Student: How does an antibody hold a site where greasy side chains and exposed strand backbone lie among arginines? The target is the 50S ribosomal protein L35Ae from an unclassified Candidatus Bathyarchaeota, and the binder is an Fv.

Target: MEAVFIGYRRGPKTQNPREVLIRVRGNPGALIGRKVYWVDPKGRRSVGVIVAKHGCGDVWRARFKRPPPPQLIGSMLQIA

Starting Fv: VH: QVQLVQSGAEVKKPGSSVKVSCKVSGGSFSYYFINWVRQAPGQGLEWMGRIIPTQGHTNYAQKFQGRVTITADESTSTAYMELSSLRSEDTAVYYCAREVFLFILDIWGQGTMVTVSS VL: DIQMTQSPSSLSASVGDRVTITCQASQDISYYLNWYQHKPGKAPNLLISDASTLETGVPSRFSGSGSGTHFTFTISSLQPEDIATYYCQHGFHSESTTFGQGTKLEIK

Modelled complex:
Amino acid sequence: MEAVFIGYRRGPKTQNPREVLIRVRGNPGALIGRKVYWVDPKGRRSVGVIVAKHGCGDVWRARFKRPPPPQLIGSMLQIA
Amino acid sequence: QVQLVQSGAEVKKPGSSVKVSCKVSGGSFSYYFINWVRQAPGQGLEWMGRIIPTQGHTNYAQKFQGRVTITADESTSTAYMELSSLRSEDTAVYYCAREVFLFILDIWGQGTMVTVSS
Amino acid sequence: DIQMTQSPSSLSASVGDRVTITCQASQDISYYLNWYQHKPGKAPNLLISDASTLETGVPSRFSGSGSGTHFTFTISSLQPEDIATYYCQHGFHSESTTFGQGTKLEIK
Repeated sequence: MEAVFIGYRRGPKTQNPREVLIRVRGNPGALIGRKVYWVDPKGRRSVGVIVAKHGCGDVWRARFKRPPPPQLIGSMLQIA
Repeated sequence: QVQLVQSGAEVKKPGSSVKVSCKVSGGSFSYYFINWVRQAPGQGLEWMGRIIPTQGHTNYAQKFQGRVTITADESTSTAYMELSSLRSEDTAVYYCAREVFLFILDIWGQGTMVTVSS
Repeated sequence: DIQMTQSPSSLSASVGDRVTITCQASQDISYYLNWYQHKPGKAPNLLISDASTLETGVPSRFSGSGSGTHFTFTISSLQPEDIATYYCQHGFHSESTTFGQGTKLEIK
């Protein structure tokens, strides 16, 4: 299952740099708790978890200890 | 139904700039990449660049780097493409298109004719 | 810098004919290839995504196949309304895309 990394969560008072916004292909109805990952240039996987739906569409929030960097905006992420 | 509506045709002199608008209605604006693609007379489709409005992040085709600026206004659900230092070769129809997933361009604007002539 | 080369550049066929257009990528792009139809005076129209996925509302006479560097687009039985230029386009890179040069289809 594939998603696109579209950016970072923005709050009205604080940024949460460990939460990212993803759009999931096909807009499935239940993703909370699913793992999502990206691979850094050294081949190391960084694993996050889908924590909430973001609004009413196909946008979700995922929490990472090490989120994808801004250069990866628009790239694919894998959902396990 | 999501719709992309572009600004009207323009006639420009060489050396000037043009700014084309693309208003998105009937669906989400901020979370979809908006792409710009042009077609010069007798030529194929040519990708120029894209923006994701929620982050303002852009990618530009190398050919247009330094001459094209793509912006977005979330409050009006409108994307803009500005091309500077116009030449006669920039005479083309300019399209905006929504990217549903990884450069899949599912919904297109009607096109904007830009004519560059002396 | 992925170059997309379509063949043929133009073709003429009769209503009811099977039409085949090919697209060659300069490097392996997996299945990240899309097909568009572009009629004069209209916006381009997405027909096929990811090499073979037929988009909603697109007639079943259209199909696509392939992976890697070689891709095929087919119209099983040509209709008069299929007069258009057809483009392939890759989605392999995260920062850029390229279209093929197009194939102009005419009906005899």

Tutor: It has to cover nonpolar surface while leaving nearby polar groups with partners. All structures and outcomes here come from computational prediction, not measurement. HC and LC mark the antibody's heavy and light chains, each numbered sequentially, and the reference is the best design so far.

Student: HC T54 hydrogen-bonds to target R10 through both side chain and backbone. What does T54E do?

Tutor: Computed binding goes down sharply, and the complex has no reliable pose. Glutamate beside arginine sounds attractive, but a salt bridge needs suitable geometry. The carboxylate may instead end up poorly hydrated near target I6 and L21.

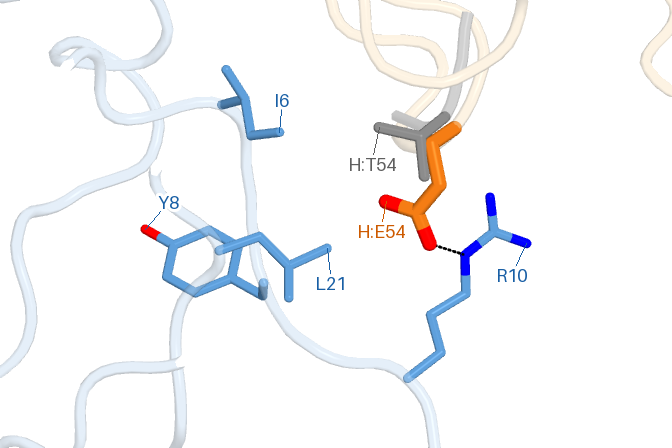
HC T54E near target I6, Y8, R10 and L21, with the old side chain gray, the new one orange and target residues blue. Only one of the repeated predictions is pictured each time, with dashes for its possible hydrogen bonds; the description keeps to bonds found in a majority of the models.

Student: HC F33 rests against target I73 and G74. How does F33I fare?

Tutor: It ranks far worse, with no dependable placement. Glycine leaves backbone exposed for a flat ring to cover, and a short, branched isoleucine probably cannot do the same job.

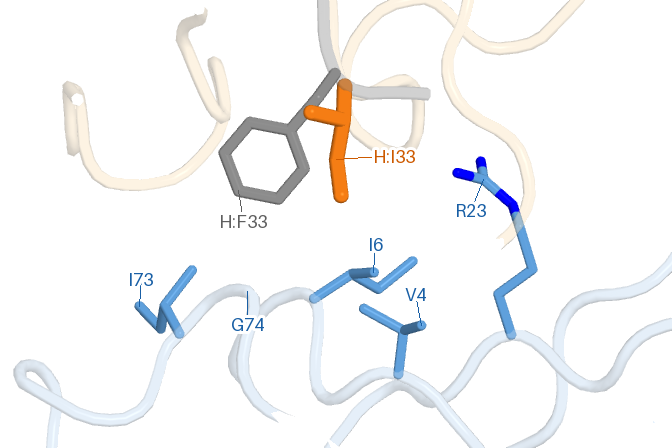
HC F33I with target V4, I6, R23, I73 and G74.

Student: And HC F33M+V100A? Besides that ring's contacts with I73 and G74, it involves V100, whose backbone hydrogen-bonds to target R23.

Tutor: The pair is computed to be unfavorable. M33 keeps G74 but loses I73, while A100 retains the backbone bond. HC L102 gains target V4 and S75, and LC Y32 gains M76, without rescuing the design. Losing the ring is a plausible cause, though the two mutations are not separated.

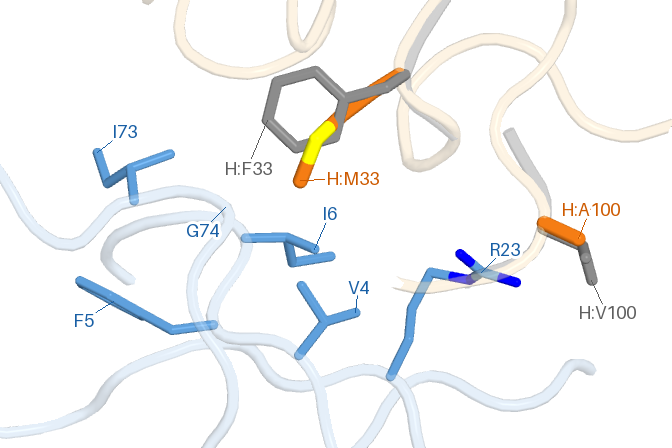
HC F33M+V100A with target V4, F5, I6, R23, I73 and G74.

Student: HC Y32 lies against target R23. What about Y32E?

Tutor: Predicted affinity falls steeply, and the pose becomes uncertain. An aromatic face can support arginine through stacking and cation–π attraction. Glutamate gives that up, and may also be repelled by nearby target D58.

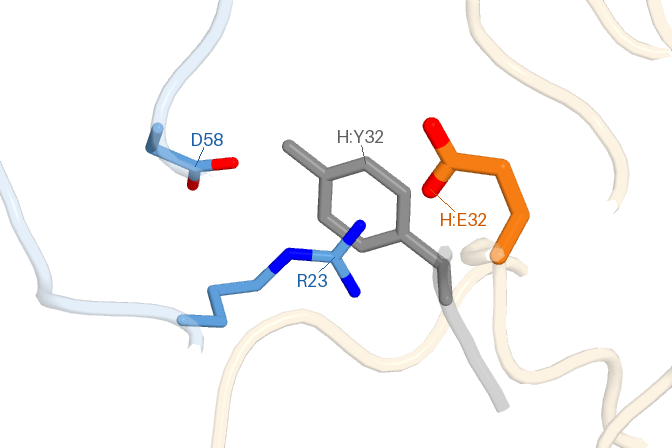
HC Y32E with target R23 and D58.

Student: HC Y31 touches target I6, H54 and V59, and hydrogen-bonds to that histidine. What happens with Y31D?

Tutor: This design is predicted to bind much more weakly, and no trustworthy complex emerges. Tyrosine offers a ring to the nonpolar residues and a hydroxyl for hydrogen bonding. Aspartate is probably too short and too polar to replace it.

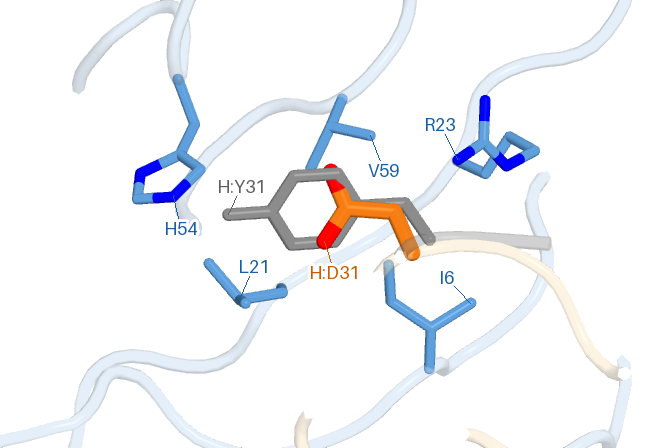
HC Y31D with target I6, L21, R23, H54 and V59.

Student: HC H57 sits against target I73. How does H57E compare?

Tutor: It ranks far below the reference, with its placement unresolved. Isoleucine offers a carboxylate nothing in return for lost water, which may explain the result.

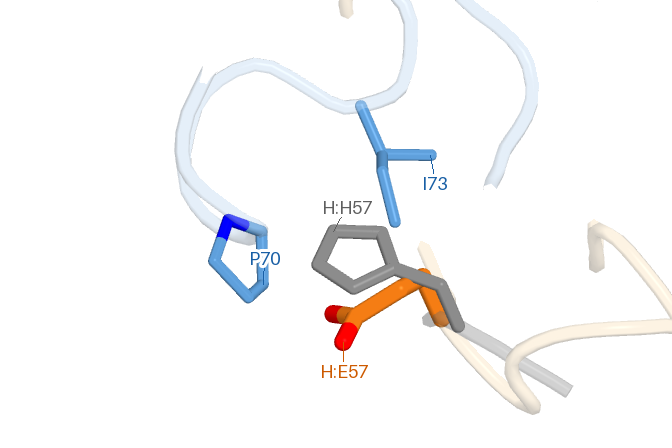
HC H57E with target P70 and I73.

Student: Take HC Y31G+Y32F, changing the tyrosine on target I6, H54 and V59 and the one on R23.

Tutor: Computed binding drops a long way, leaving no reliable contacts to read. Glycine removes a whole side chain and loosens the loop, whereas phenylalanine removes only a hydroxyl. I suspect Y31G, but Y32F is not tested alone.

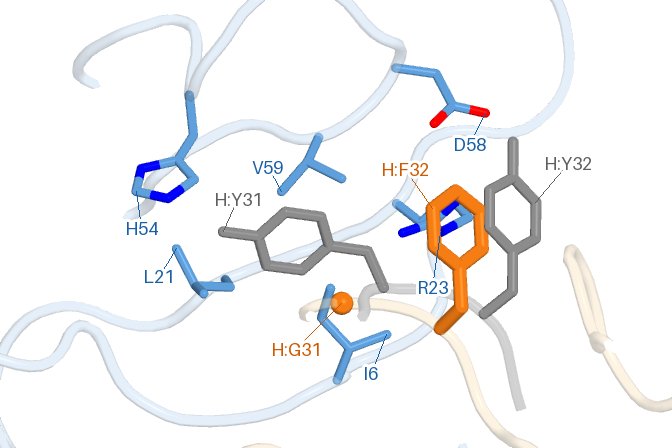
HC Y31G+Y32F with target I6, L21, R23, H54, D58 and V59.

Student: HC F101 spans target E2, A3, V4 and R25. What does F101L give?

Tutor: The mutation is computed to be strongly unfavorable, and the binder finds no settled position. Leucine is hydrophobic too, so the ring's breadth and flatness likely matter along this strand.

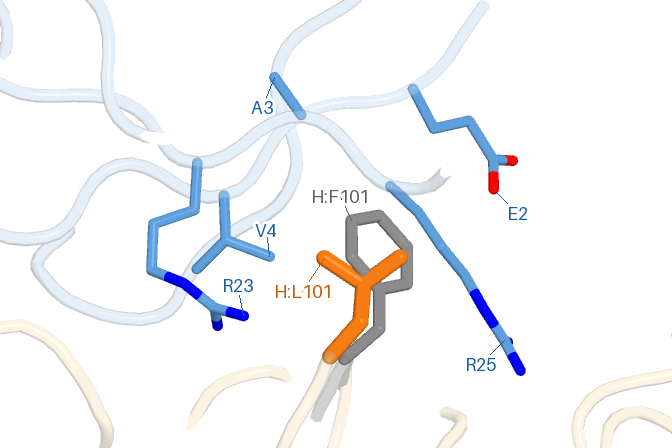
HC F101L with target E2, A3, V4, R23 and R25.

Student: HC I52 meets target I6. What about I52R?

Tutor: Predicted affinity falls heavily, and the docking is unreliable. The mutation replaces a compact hydrophobic contact with a long, charged side chain, probably bringing both crowding and a cost for burying charge.

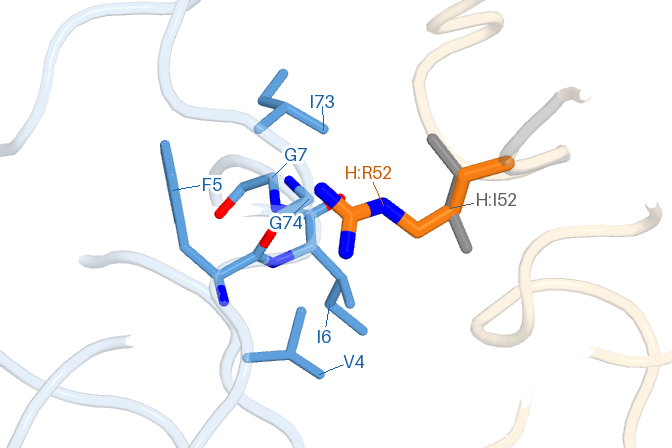
HC I52R, overlaid on the reference pose, with target V4, F5, I6, G7, I73 and G74.

Student: Back at HC T54, with its hydrogen bonds to target R10, what does T54Y do?

Tutor: It ranks better and becomes the reference. Y54 lies against target G7 and L21 and hydrogen-bonds to the backbone of Y8, although the R10 bonds and HC Y31's packing against target H54 drop out. A neutral ring with a polar tip seems to suit this mixed surface in a way glutamate does not.

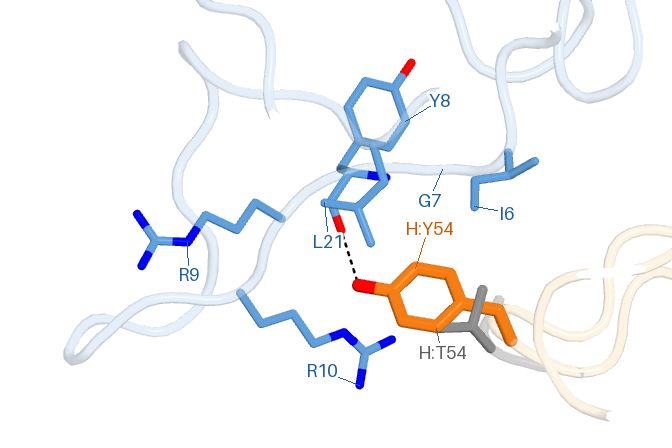
HC T54Y with target I6, G7, Y8, R9, R10 and L21.

Student: On that background, HC Q55 touches target G7 and Y8 and bonds to the Y8 backbone, while HC H57 touches I73. How does Q55V+H57N fare?

Tutor: Computed binding goes down. V55 contacts I73 instead, N57 only grazes P70 and I73, and HC Y54 picks up I6. Valine's side chain cannot hydrogen-bond and asparagine covers less than histidine, so either change could be responsible.

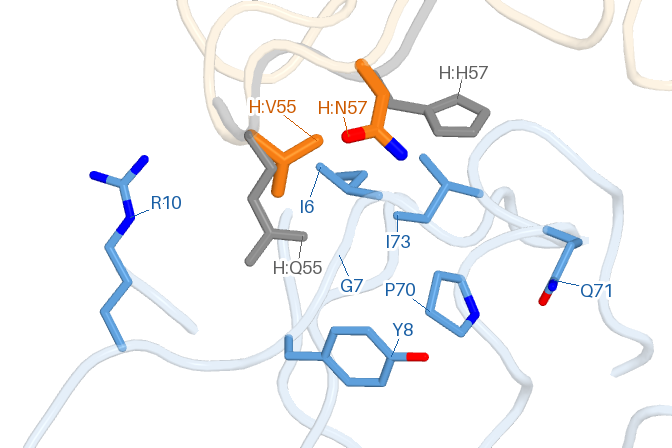
HC Q55V+H57N with target I6, G7, Y8, R10, P70, Q71 and I73.

Student: HC R50 only brushes target I73 and G74. What follows from R50I?

Tutor: The design is predicted to bind far more weakly, with no credible pose. Such light contacts do not explain that. The arginine may support the antibody's own loops, but that is conjecture.

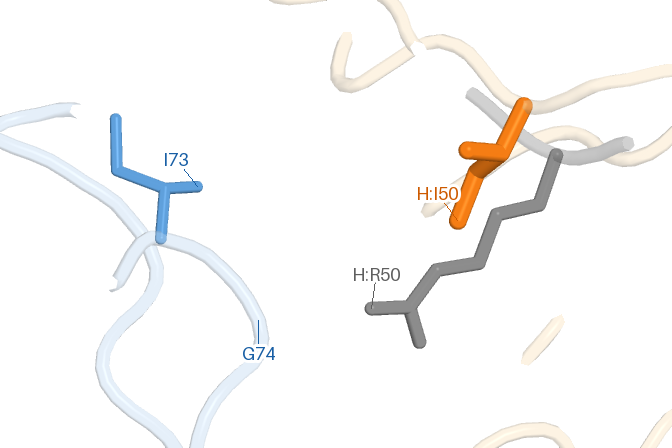
HC R50I with target I73 and G74.

Student: With Y54 present, HC F101 still covers target E2, A3, V4 and R25. What does F101L do here?

Tutor: Again it ranks far worse, and the pose is in doubt. The gain at HC 54 apparently cannot make up for losing this ring.

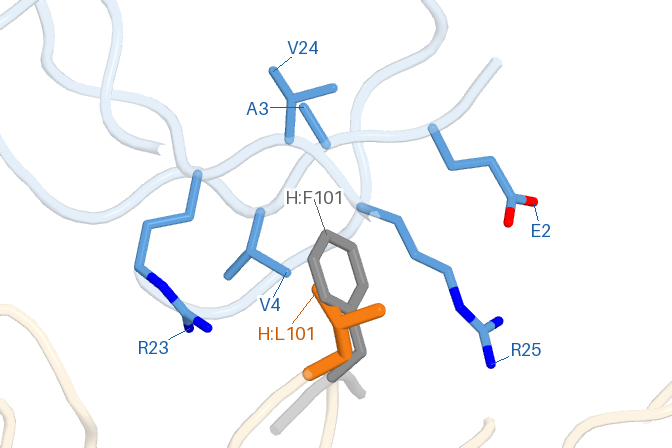
HC F101L with target E2, A3, V4, R23, V24 and R25.

Student: Next door, HC L102 contacts target S75 and M76. What about L102I?

Tutor: Predicted affinity rises, so I102 joins Y54 in the reference. It keeps both contacts and adds target V4, while LC Y32 gains M76. The isomers are the same size, so branching closer to the backbone probably fits this nonpolar patch better.

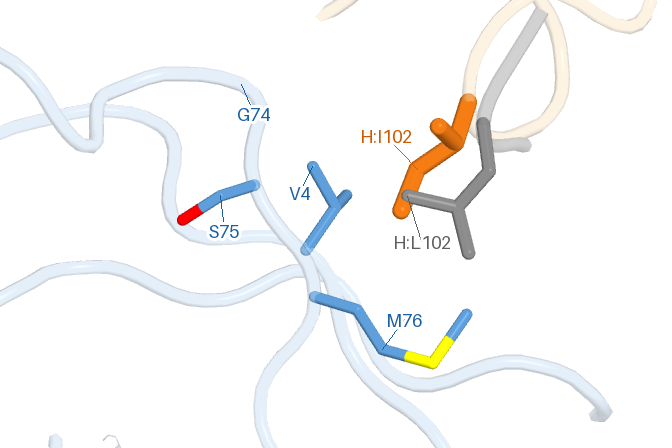
HC L102I with target V4, G74, S75 and M76.

Student: HC F101 now reaches target M76 as well as E2, A3, V4 and R25, and LC S94 touches S75. How does HC F101N+LC S94T compare?

Tutor: It is computed to be highly unfavorable, with no dependable arrangement. A small amide in place of the ring is the likelier cause, given the leucine results. The effect of S94T alone remains unknown.

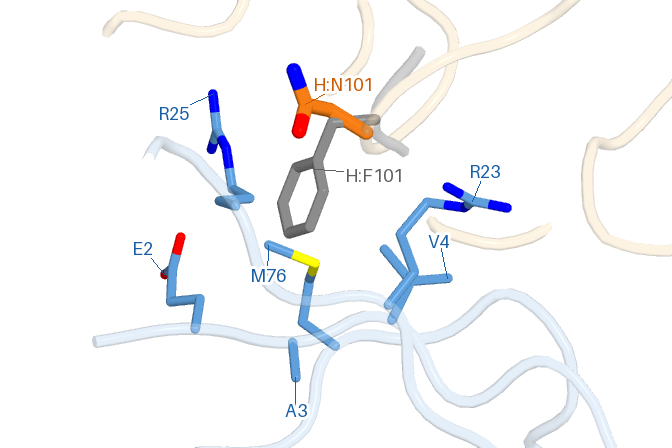
HC F101N with target E2, A3, V4, R23, R25 and M76.

Student: Consider HC Q55Y, replacing the glutamine that touches target G7 and Y8 and bonds to the Y8 backbone.

Tutor: That ranks worse. Y55 keeps G7 and Y8 and adds I73, but the hydrogen bond disappears, as it does with valine. The amide's pairing with backbone seems worth more than extra nonpolar contact.

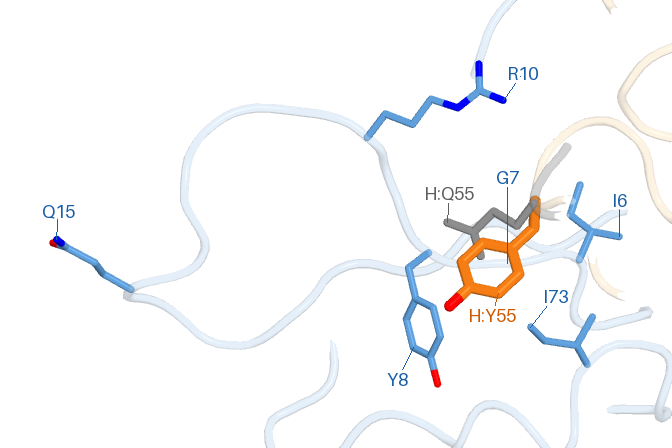
HC Q55Y with target I6, G7, Y8, R10, Q15 and I73.

Student: HC V100 bonds to target R23 through its backbone, and LC F92 has no persistent target contact. What does HC V100K+LC F92Y do?

Tutor: Computed binding goes up, and both mutations are kept. K100 preserves the backbone bond, Y92 still makes no lasting contact, and HC Y31 gains target L21. These contacts do not clearly explain the gain, and neither mutation can be credited alone.

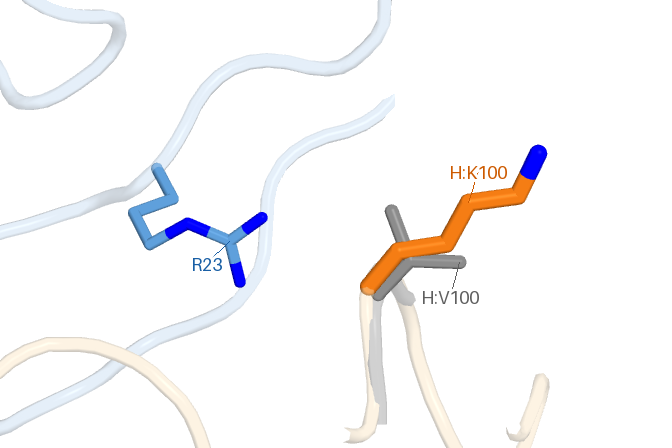
HC V100K with target R23.

Student: Which design comes out on top?

Tutor: The one carrying HC T54Y+L102I+V100K and LC F92Y. It ranks far better than the start, and its predicted interface is confident.

Final Fv: VH: QVQLVQSGAEVKKPGSSVKVSCKVSGGSFSYYFINWVRQAPGQGLEWMGRIIPYQGHTNYAQKFQGRVTITADESTSTAYMELSSLRSEDTAVYYCAREKFIFILDIWGQGTMVTVSS VL: DIQMTQSPSSLSASVGDRVTITCQASQDISYYLNWYQHKPGKAPNLLISDASTLETGVPSRFSGSGSGTHFTFTISSLQPEDIATYYCQHGYHSESTTFGQGTKLEIK

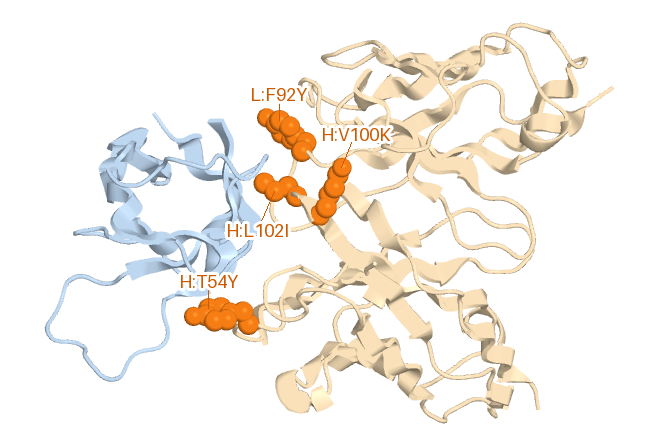
The whole final complex, with the target pale blue, the binder pale orange and side chains that differ from the start as orange spheres.

Student: So what does this target want from a binder?

Tutor: The predictions favor broad aromatic coverage. HC Y31 covers target I6, L21, H54 and V59, HC Y32 meets R23, HC F33 covers I73 and G74, and HC F101 spans E2 to V4, R25 and M76. HC Y54 lies along G7, Y8, R10 and L21, and in the final model it hydrogen-bonds to the Y8 and R10 backbones.

Between the rings, they favor isoleucine at HC 52 against target I6 and at HC 102 against V4 and M76, along with keeping HC H57 and R50. The polar links worth preserving run from HC Q55 to the Y8 backbone and from the HC 100 backbone to R23. The model also pairs HC E74 with R10, LC D50 with R25 and LC Y31 with E2, though no mutation tests those.

The predictions argue against acids at HC 31, 32, 54 or 57 despite the target's arginines, against arginine at HC 52, against replacing the rings at HC 33 and 101 with aliphatic side chains, and against trading the hydrogen bond at HC 55 for bulk.